Biochemist: The target is an OmpA family protein from Shewanella: MNPWLCVGVLAGLLSSPLHAVSDKDGDGVPDFKDACPGTPVGNTVEANGCSIPVSAPAPVCLMTSQMNPYPSSCHQGEILSIYFDFGSAFVPFEAAAKLAWLAKSIETDHVSLLLQGHTDDIGTEAANYRLSAERADNVAASLAMDFAIPKARITTASFGESMPVAPNNTEIGRQQNRRVDILILVE

The starting minibinder is: SEEKAKELEKIQKELHKKMIKDFVKVIKSSPGPGFSPEGLRAEAELERIAKKYKDKYDEVRESLQ

Here is the predicted structure of the unmutated complex.
């Protein structure tokens, strides 16, 4: 058990929101007439030109396997990633909360998921391929067994170390590569 | 040691299983993610539960070292 204390990854990165860059007035909305595509004729329209939402909490905005936002009403989405400790395929306690919300948010959508397992570059390629598969399988098992997502709706893929999202020459980058990415599977 | 590592893994799985039971109670009674007061409270409760079990695990791990 190697408790690497990556203590206090400071979330203090001050990045200016780039949303205001394209609009000097700070409106930030590239608001064409299509800000709310598909608005039915005759619906009550909000001040921003959109239909009044009927109800229900807004779903989390995710990404599809074709890299489009999901649901299609989302302007932007994010890849939901589960991060792992070095050499481990155990789903961390805090990551399981994300899986609980994912399962709830798609409970009625009848969508399928693609889980893509990854590692950093420490170890052999063969060992990292197996570890990435175990990570994806453990996330899939949690969704199926803990949160009742049917197994038929869950597809896994394993990439070992071949698909990094950050440099492997820093511990911060390696931590970002030790992950499972969760996408809405579309064909 | 290998024996301590196997014991810690067993405890970790047991704590995770208990945490999942607590999560299921929360999400069953929740309208889901979003900005409703009920959804925000449920999200905070899931995070609190996750921290609770993480802290329990860390205490056990430190006691076995």
């Amino acid at each position: 058990m190697n408790p690497w204390l990556c203590v206090g990854v400071l979330a203090g990165l001050l990045s200016s929101p780039l949303h205001a860059v394209s609009d000097k007035d700070g409106d930030g909305v590239p608001d064409f007439k299509d800000a709310c595509p598909g608005t039915p004729v005759g619906n009550t329209v909000e001040a921003n030109g959109c239909s009044i939402p009927v109800s229900a909490p807004a779903p989390v905005c995710l990404m599809t396997s074709q890299m489009n936002p999901y649901p299609s009403s989302c302007h932007q989405g994010e890849i939901l990633s589960i991060y792992f400790d070095f050499g481990s395929a155990f789903v961390p306690f805090e990551a399981a909360a994300k899986l609980a919300w994912l399962a709830k948010s798609i409970e009625t959508d009848h969508v399928s998921l693609l889980l893509q397992g990854h590692t950093d570059d420490i170890g052999t390629e063969a060992a990292n391929y197996r570890l990435s598969a175990e990570r994806a399988d453990n996330v899939a098992a949690s969704l199926a067994m803990d949160f009742a997502i049917p197994k038929a709706r869950i597809t896994t893929a394993s990439f070992g170390e071949s698909m990094p999202v950050a440099p492997n020459n820093t511990e911060i980058g390696r931590q970002q590569n030790r992950r499972v990415d969760i996408l809405i599977l579309v064909e | 040691s290998e024996e301590k590592a196997k014991e810690l893994e067993k405890i970790q799985k047991e704590l995770h299983k208990k945490m999942i039971k607590d999560f299921v109670k929360v999400i069953k009674s929740s309208p889901g993610p979003g900005f409703s007061p009920e959804g925000l409270r449920a999200e905070a409760e899931l995070e609190r539960i996750a921290k609770k079990y993480k802290d329990k695990y860390d205490e056990v791990r430190e006691s076995l070292q």

Structural biologist: All structures and outcomes here are computed predictions, not measurements.

Biochemist: What does L8H/K54E/R61E do to the binder?

Structural biologist: It is expected to reduce affinity sharply. Binder positions 8 and 61 have no lasting target contact before or after. Position 54, in helix 2, still touches target F93, though the binder moves. Its new negative charge may be unwelcome near target E94, but no swap is tested alone.

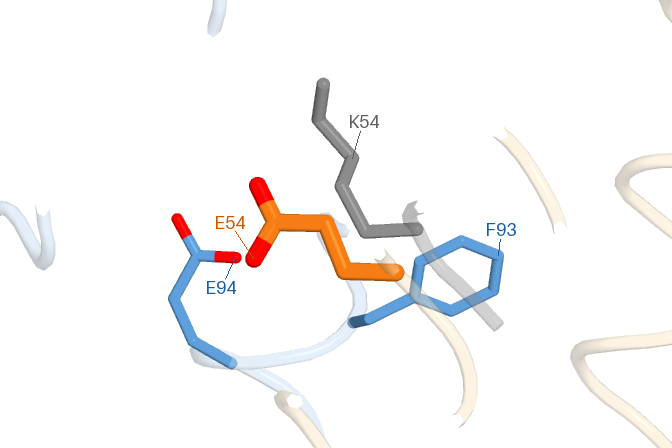
K54E beside target F93 and E94, with the old side chain gray, the new one orange and target residues blue. In every panel, a dashed line is a polar contact in that particular model; a bond that most other predictions lack is treated as absent in the text.

Biochemist: Back on the starting design, what about Q12F/M19I/G34I/Y53W?

Structural biologist: Affinity is expected to fall steeply. No reliable bound arrangement emerges, so the new contacts are unknown. Binder Q12, M19 and Y53 all originally touch target F93, and reshaping them together may spoil that fit. Replacing the binder's G34 could also stiffen its loop.

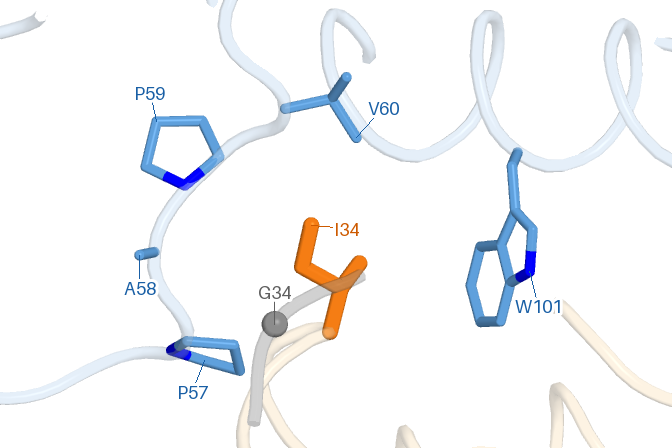
G34I, overlaid on the earlier pose, near target P57, A58 and W101.

Biochemist: And Q12N/H16W/R41E/E47K?

Structural biologist: This is expected to enhance affinity, and becomes the current lead. In helix 1, binder H16 only skims the target, whereas W16 lays its larger ring against target V91, F93 and A96 and hydrogen-bonds to D146. Binder N12 loosens contact with target F90 and F93, while E41 and K47 make little or none. As the binder resettles, its M19 reaches target A96 and its K54 forms a salt bridge with target E94. W16 plausibly helps, though it isn't isolated.

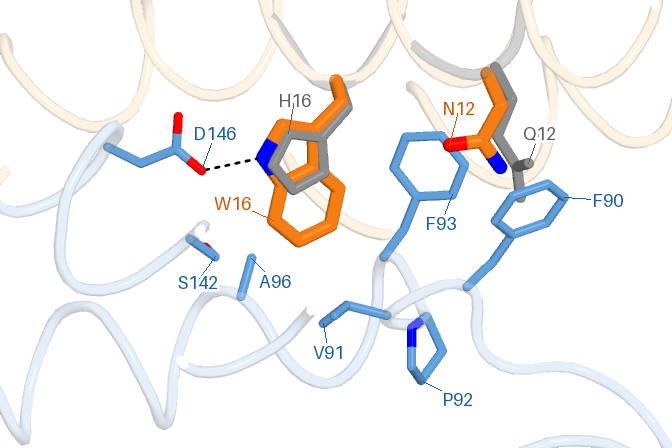
H16W and Q12N near target F90, V91, F93, A96 and D146, with the old binder overlaid on the new pose.

Biochemist: How does F23W/G34Q/E43Y compare with that lead?

Structural biologist: It is expected to reduce affinity greatly. Binder W23 keeps the phenylalanine's partners, target A96, A97, A100 and F147. Binder Q34 gains a hydrogen bond to target S105, and Y43 reaches target V29. But the binder repositions, its I27 leaving target A100 and its P33 leaving target W101 and K104. Those losses may outweigh the gains.

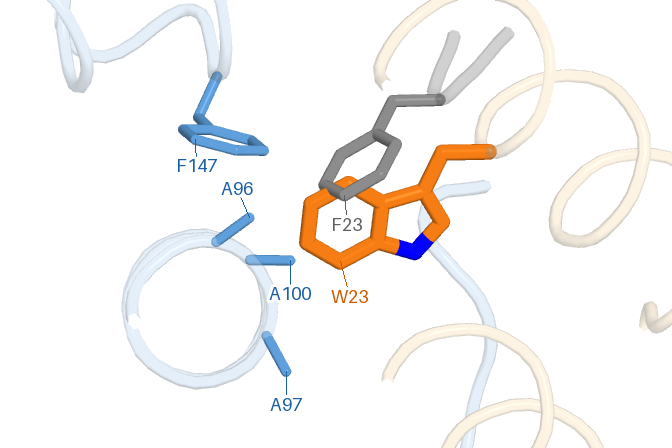
F23W among target A96, A97, A100 and F147.

Biochemist: What happens with I27Q/F35I/K47E?

Structural biologist: Affinity is expected to stay about the same, so the lead stands. Binder Q27 trades nonpolar contact with target A100 for a hydrogen bond to its backbone, and I35 meets target P57. Binder position 47 still only grazes target A97. Meanwhile binder A42 and L46 slip off target W101, perhaps cancelling any benefit.

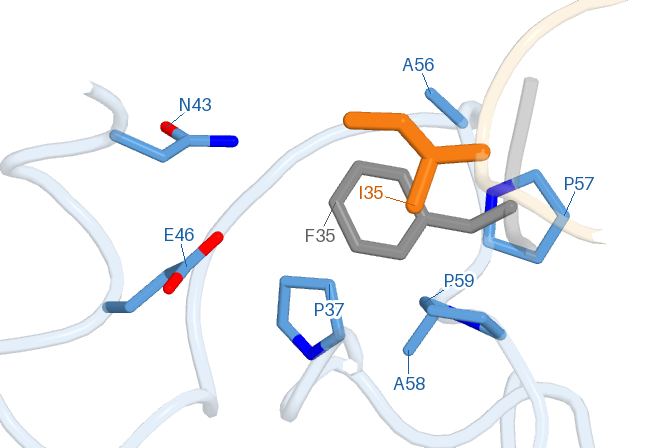
F35I near target E46, P57 and A58.

Biochemist: And I27L/K54F/Y57H?

Structural biologist: A large reduction in affinity is expected. Binder L27 extends its contacts from target A100 to W101 and K104, and H57 stays against target F93. However, binder F54 cannot form the salt bridge with target E94 and scarcely reaches F93, a plausible cost.

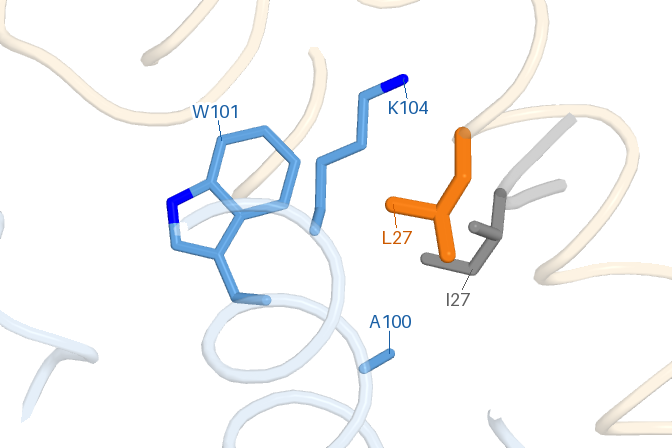
I27L beside target A100, W101 and K104.

Biochemist: What about I20K/L46M/K54Y/Y57R?

Structural biologist: This is expected to reduce affinity severely. Its placement is too uncertain to read contacts. The swaps remove the lysine that pairs with target E94 and put charges where binder I20 touches target D146 and F147 and binder Y57 touches target F93. Burying those charges could be costly.

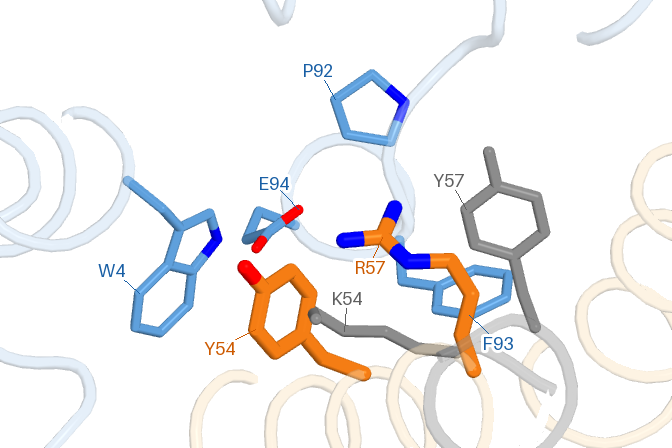
K54Y and Y57R near target P92, F93 and E94.

Biochemist: How does E43K/Y53F/K54I fare?

Structural biologist: Expected affinity drops heavily, again without a trustworthy model of the complex. Binder position 43 reverses its charge beside target W101, position 53 loses its hydroxyl beside target F93, and position 54 can no longer pair with target E94. Any of these could contribute.

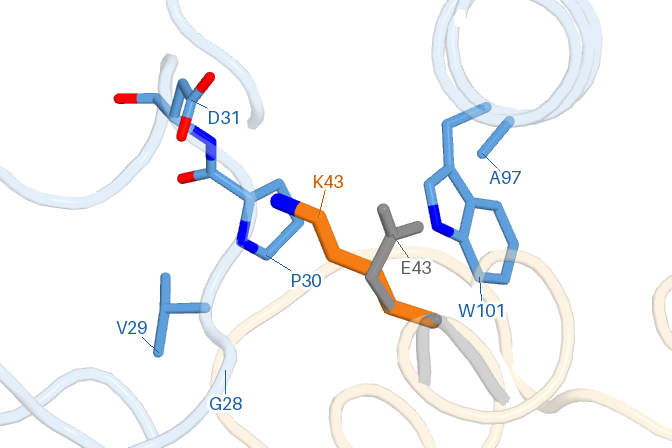
E43K, overlaid on the earlier pose, near target D31, A97 and W101.

Biochemist: What does F23I/I27Q/F35I give?

Structural biologist: It is expected to enhance affinity, making it the current lead. The smaller binder I23 keeps target A96 and F147 while giving up A97 and A100. Binder Q27 hydrogen-bonds to the backbone of target A100, and also rests against target K104, with a backbone hydrogen bond there. Binder I35 only brushes target A58. Helix 1 settles with its V24 against target F147, perhaps because I23 leaves room. I27Q/F35I was neutral alongside K47E, so F23I, keeping K47, or both may make the difference.

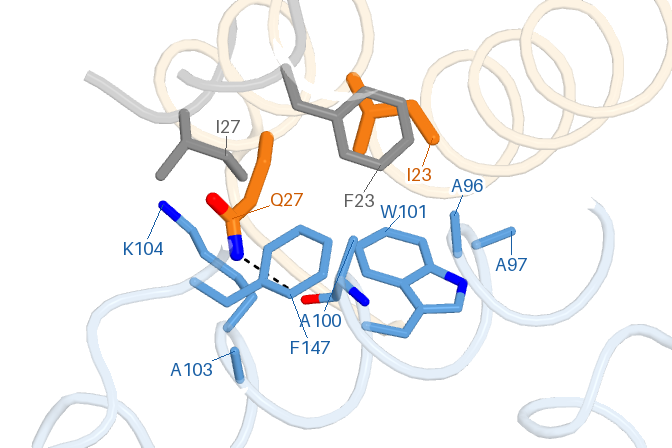
F23I and I27Q near target A96, A100, K104 and F147.

Biochemist: From there, what about M19I/I23Q/E43R?

Structural biologist: Affinity is expected to fall substantially. The binder cannot be placed with confidence, so explanations are tentative. Polar Q23 may suit the nonpolar patch at target A96 and F147 poorly, and branched I19 may not match methionine's reach to target F93 and A96. R43 also reverses the charge beside target W101.

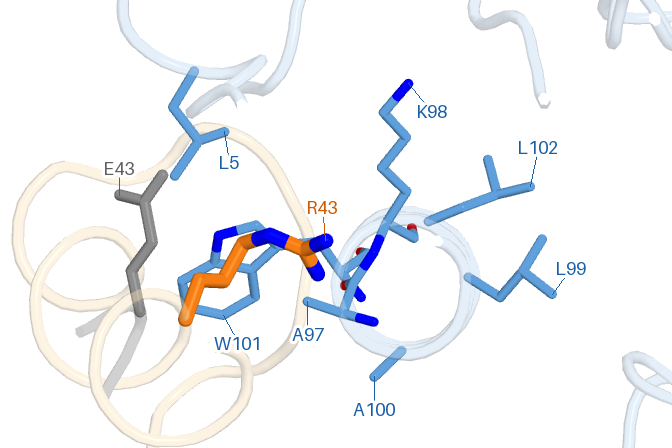
E43R, overlaid on the earlier pose, near target A97, K98 and W101.

Biochemist: And M19A/G32E/P33A/K47E?

Structural biologist: These swaps are expected to reduce affinity. Binder A19 loses target A96 and hardly reaches F93. In the loop, binder P33 nestles among target V60, W101, K104 and S105, whereas A33 keeps only K104. Binder E32 gains target P57, but the trimmed side chains probably cover too little surface.

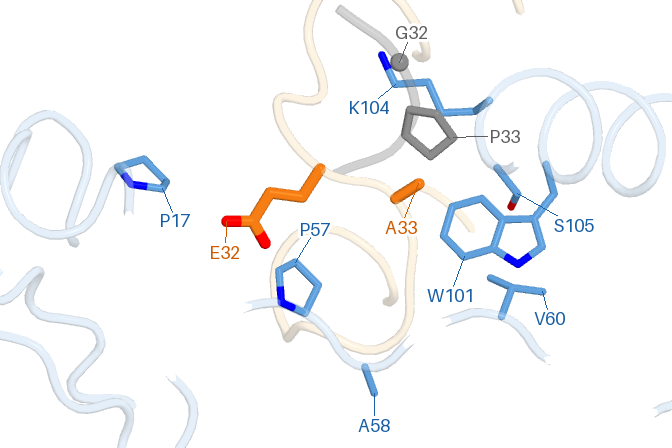
P33A and G32E near target P57, V60, W101, K104 and S105.

Biochemist: What comes of W16H/I20R/K47S?

Structural biologist: It is expected to reduce affinity markedly. Binder H16 hydrogen-bonds to the backbone of target V91 and still touches F93, but gives up A96 and the bond to D146. Binder R20 bonds to the backbone of target D146 yet loses F147, as does binder V24. The new hydrogen bonds apparently cannot replace the nonpolar contact.

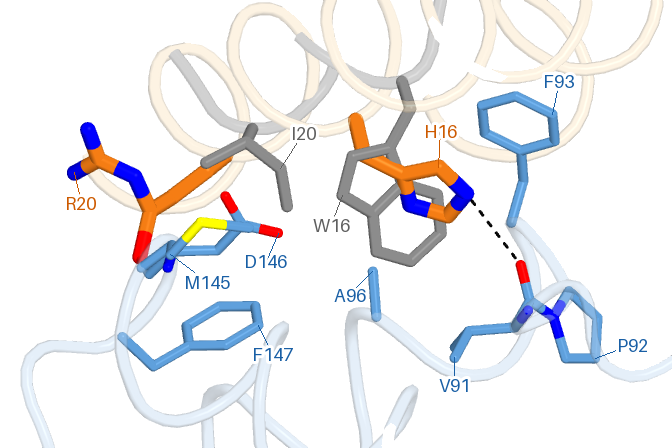
W16H and I20R near target V91, F93, A96, D146 and F147.

Biochemist: How about E9F/Q27Y/P33V?

Structural biologist: Lower affinity is expected. Binder F9 touches target F90, as the glutamate does. Binder Y27 meets target A103 and K104 without glutamine's hydrogen bonds, and V33 loses target V60 and S105. Binder V24 also leaves target F147, suggesting a poorer overall fit.

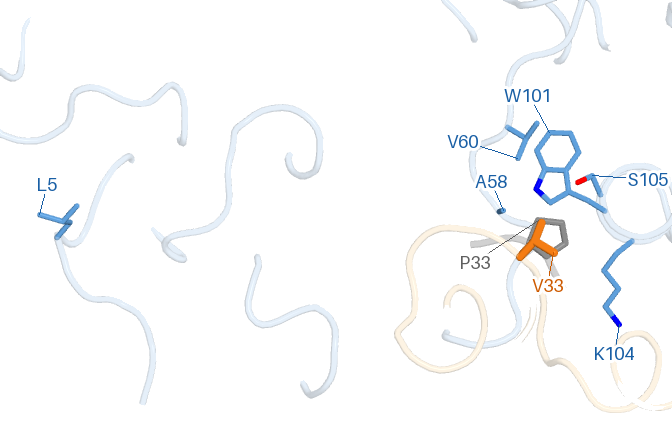
P33V near target V60, W101, K104 and S105.

Biochemist: And I20V/Q27F/P31L/Y53A?

Structural biologist: The design is expected to reduce affinity considerably. Binder V20 and A53 keep their partners with smaller side chains, and L31 stays peripheral. Binder F27 lies against target A100 and W101 without glutamine's hydrogen bonds. Binder I23 and V24 both come away from target F147, which may explain part of the loss.

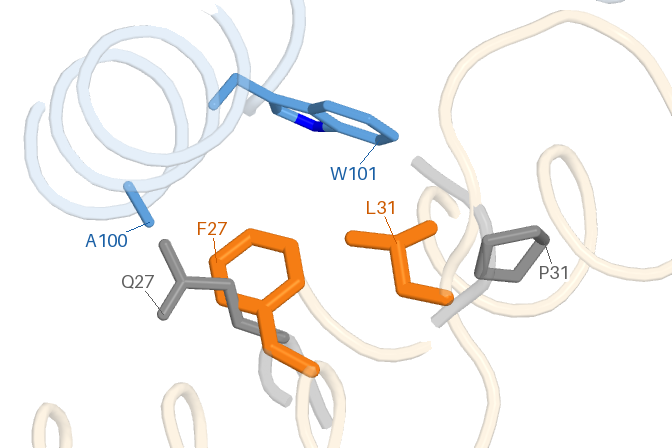
Q27F and P31L near target A100 and W101, with the old binder overlaid on the new pose.

Biochemist: What does I20F/Q27M/K51R do?

Structural biologist: Expected affinity falls a long way. Binder F20 retains target D146 and F147, and position 51 stays clear of the target. Binder M27 touches target A100, W101 and K104 but lacks the hydrogen bonds. Again binder I23 and V24 lose target F147, and binder N12 leaves target F93, suggesting that helix 1 is displaced.

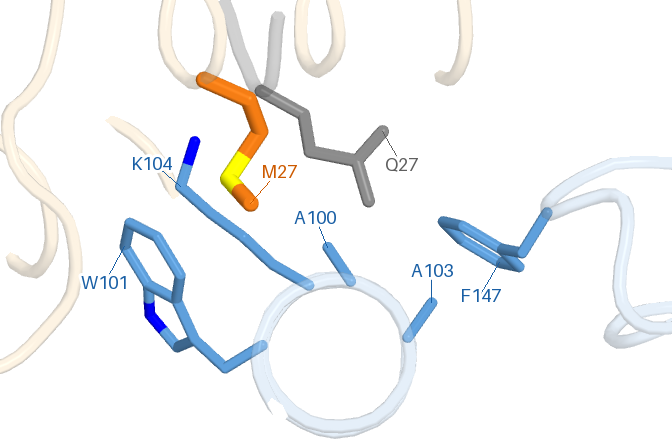
Q27M near target A100, W101, K104 and F147.

Biochemist: Which design comes out best overall?

Structural biologist: The one carrying Q12N/H16W/R41E/E47K and F23I/I27Q/F35I. Its interface is confidently predicted, and it is expected to enhance affinity over the start.

Its sequence is: SEEKAKELEKINKELWKKMIKDIVKVQKSSPGPGISPEGLEAEAELKRIAKKYKDKYDEVRESLQ

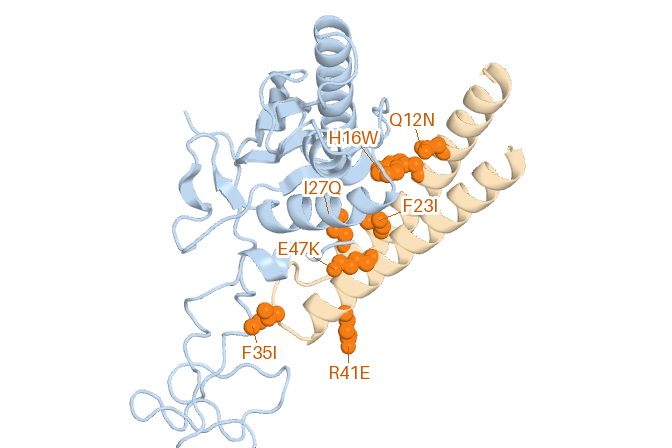
The final complex, with the target pale blue, the binder pale orange and side chains that differ from the start as orange spheres.

Biochemist: So what does this target want from a binder?

Structural biologist: The predictions favor surrounding target F93 with binder L15, W16, M19, Y53 and Y57, with W16 also hydrogen-bonding to target D146. They favor medium-sized aliphatic side chains at binder positions 20, 23 and 24 against target F147, and glutamine at 27 bonding to the backbone of target A100. Binder P33 suits the surface around target W101 and K104, and binder K54 complements target E94.

They disfavor replacing that lysine or proline, shrinking binder W16 or M19, putting charges at 20, or exchanging Q27 for aromatic or nonpolar residues. Since every design combines swaps, these preferences are inferences.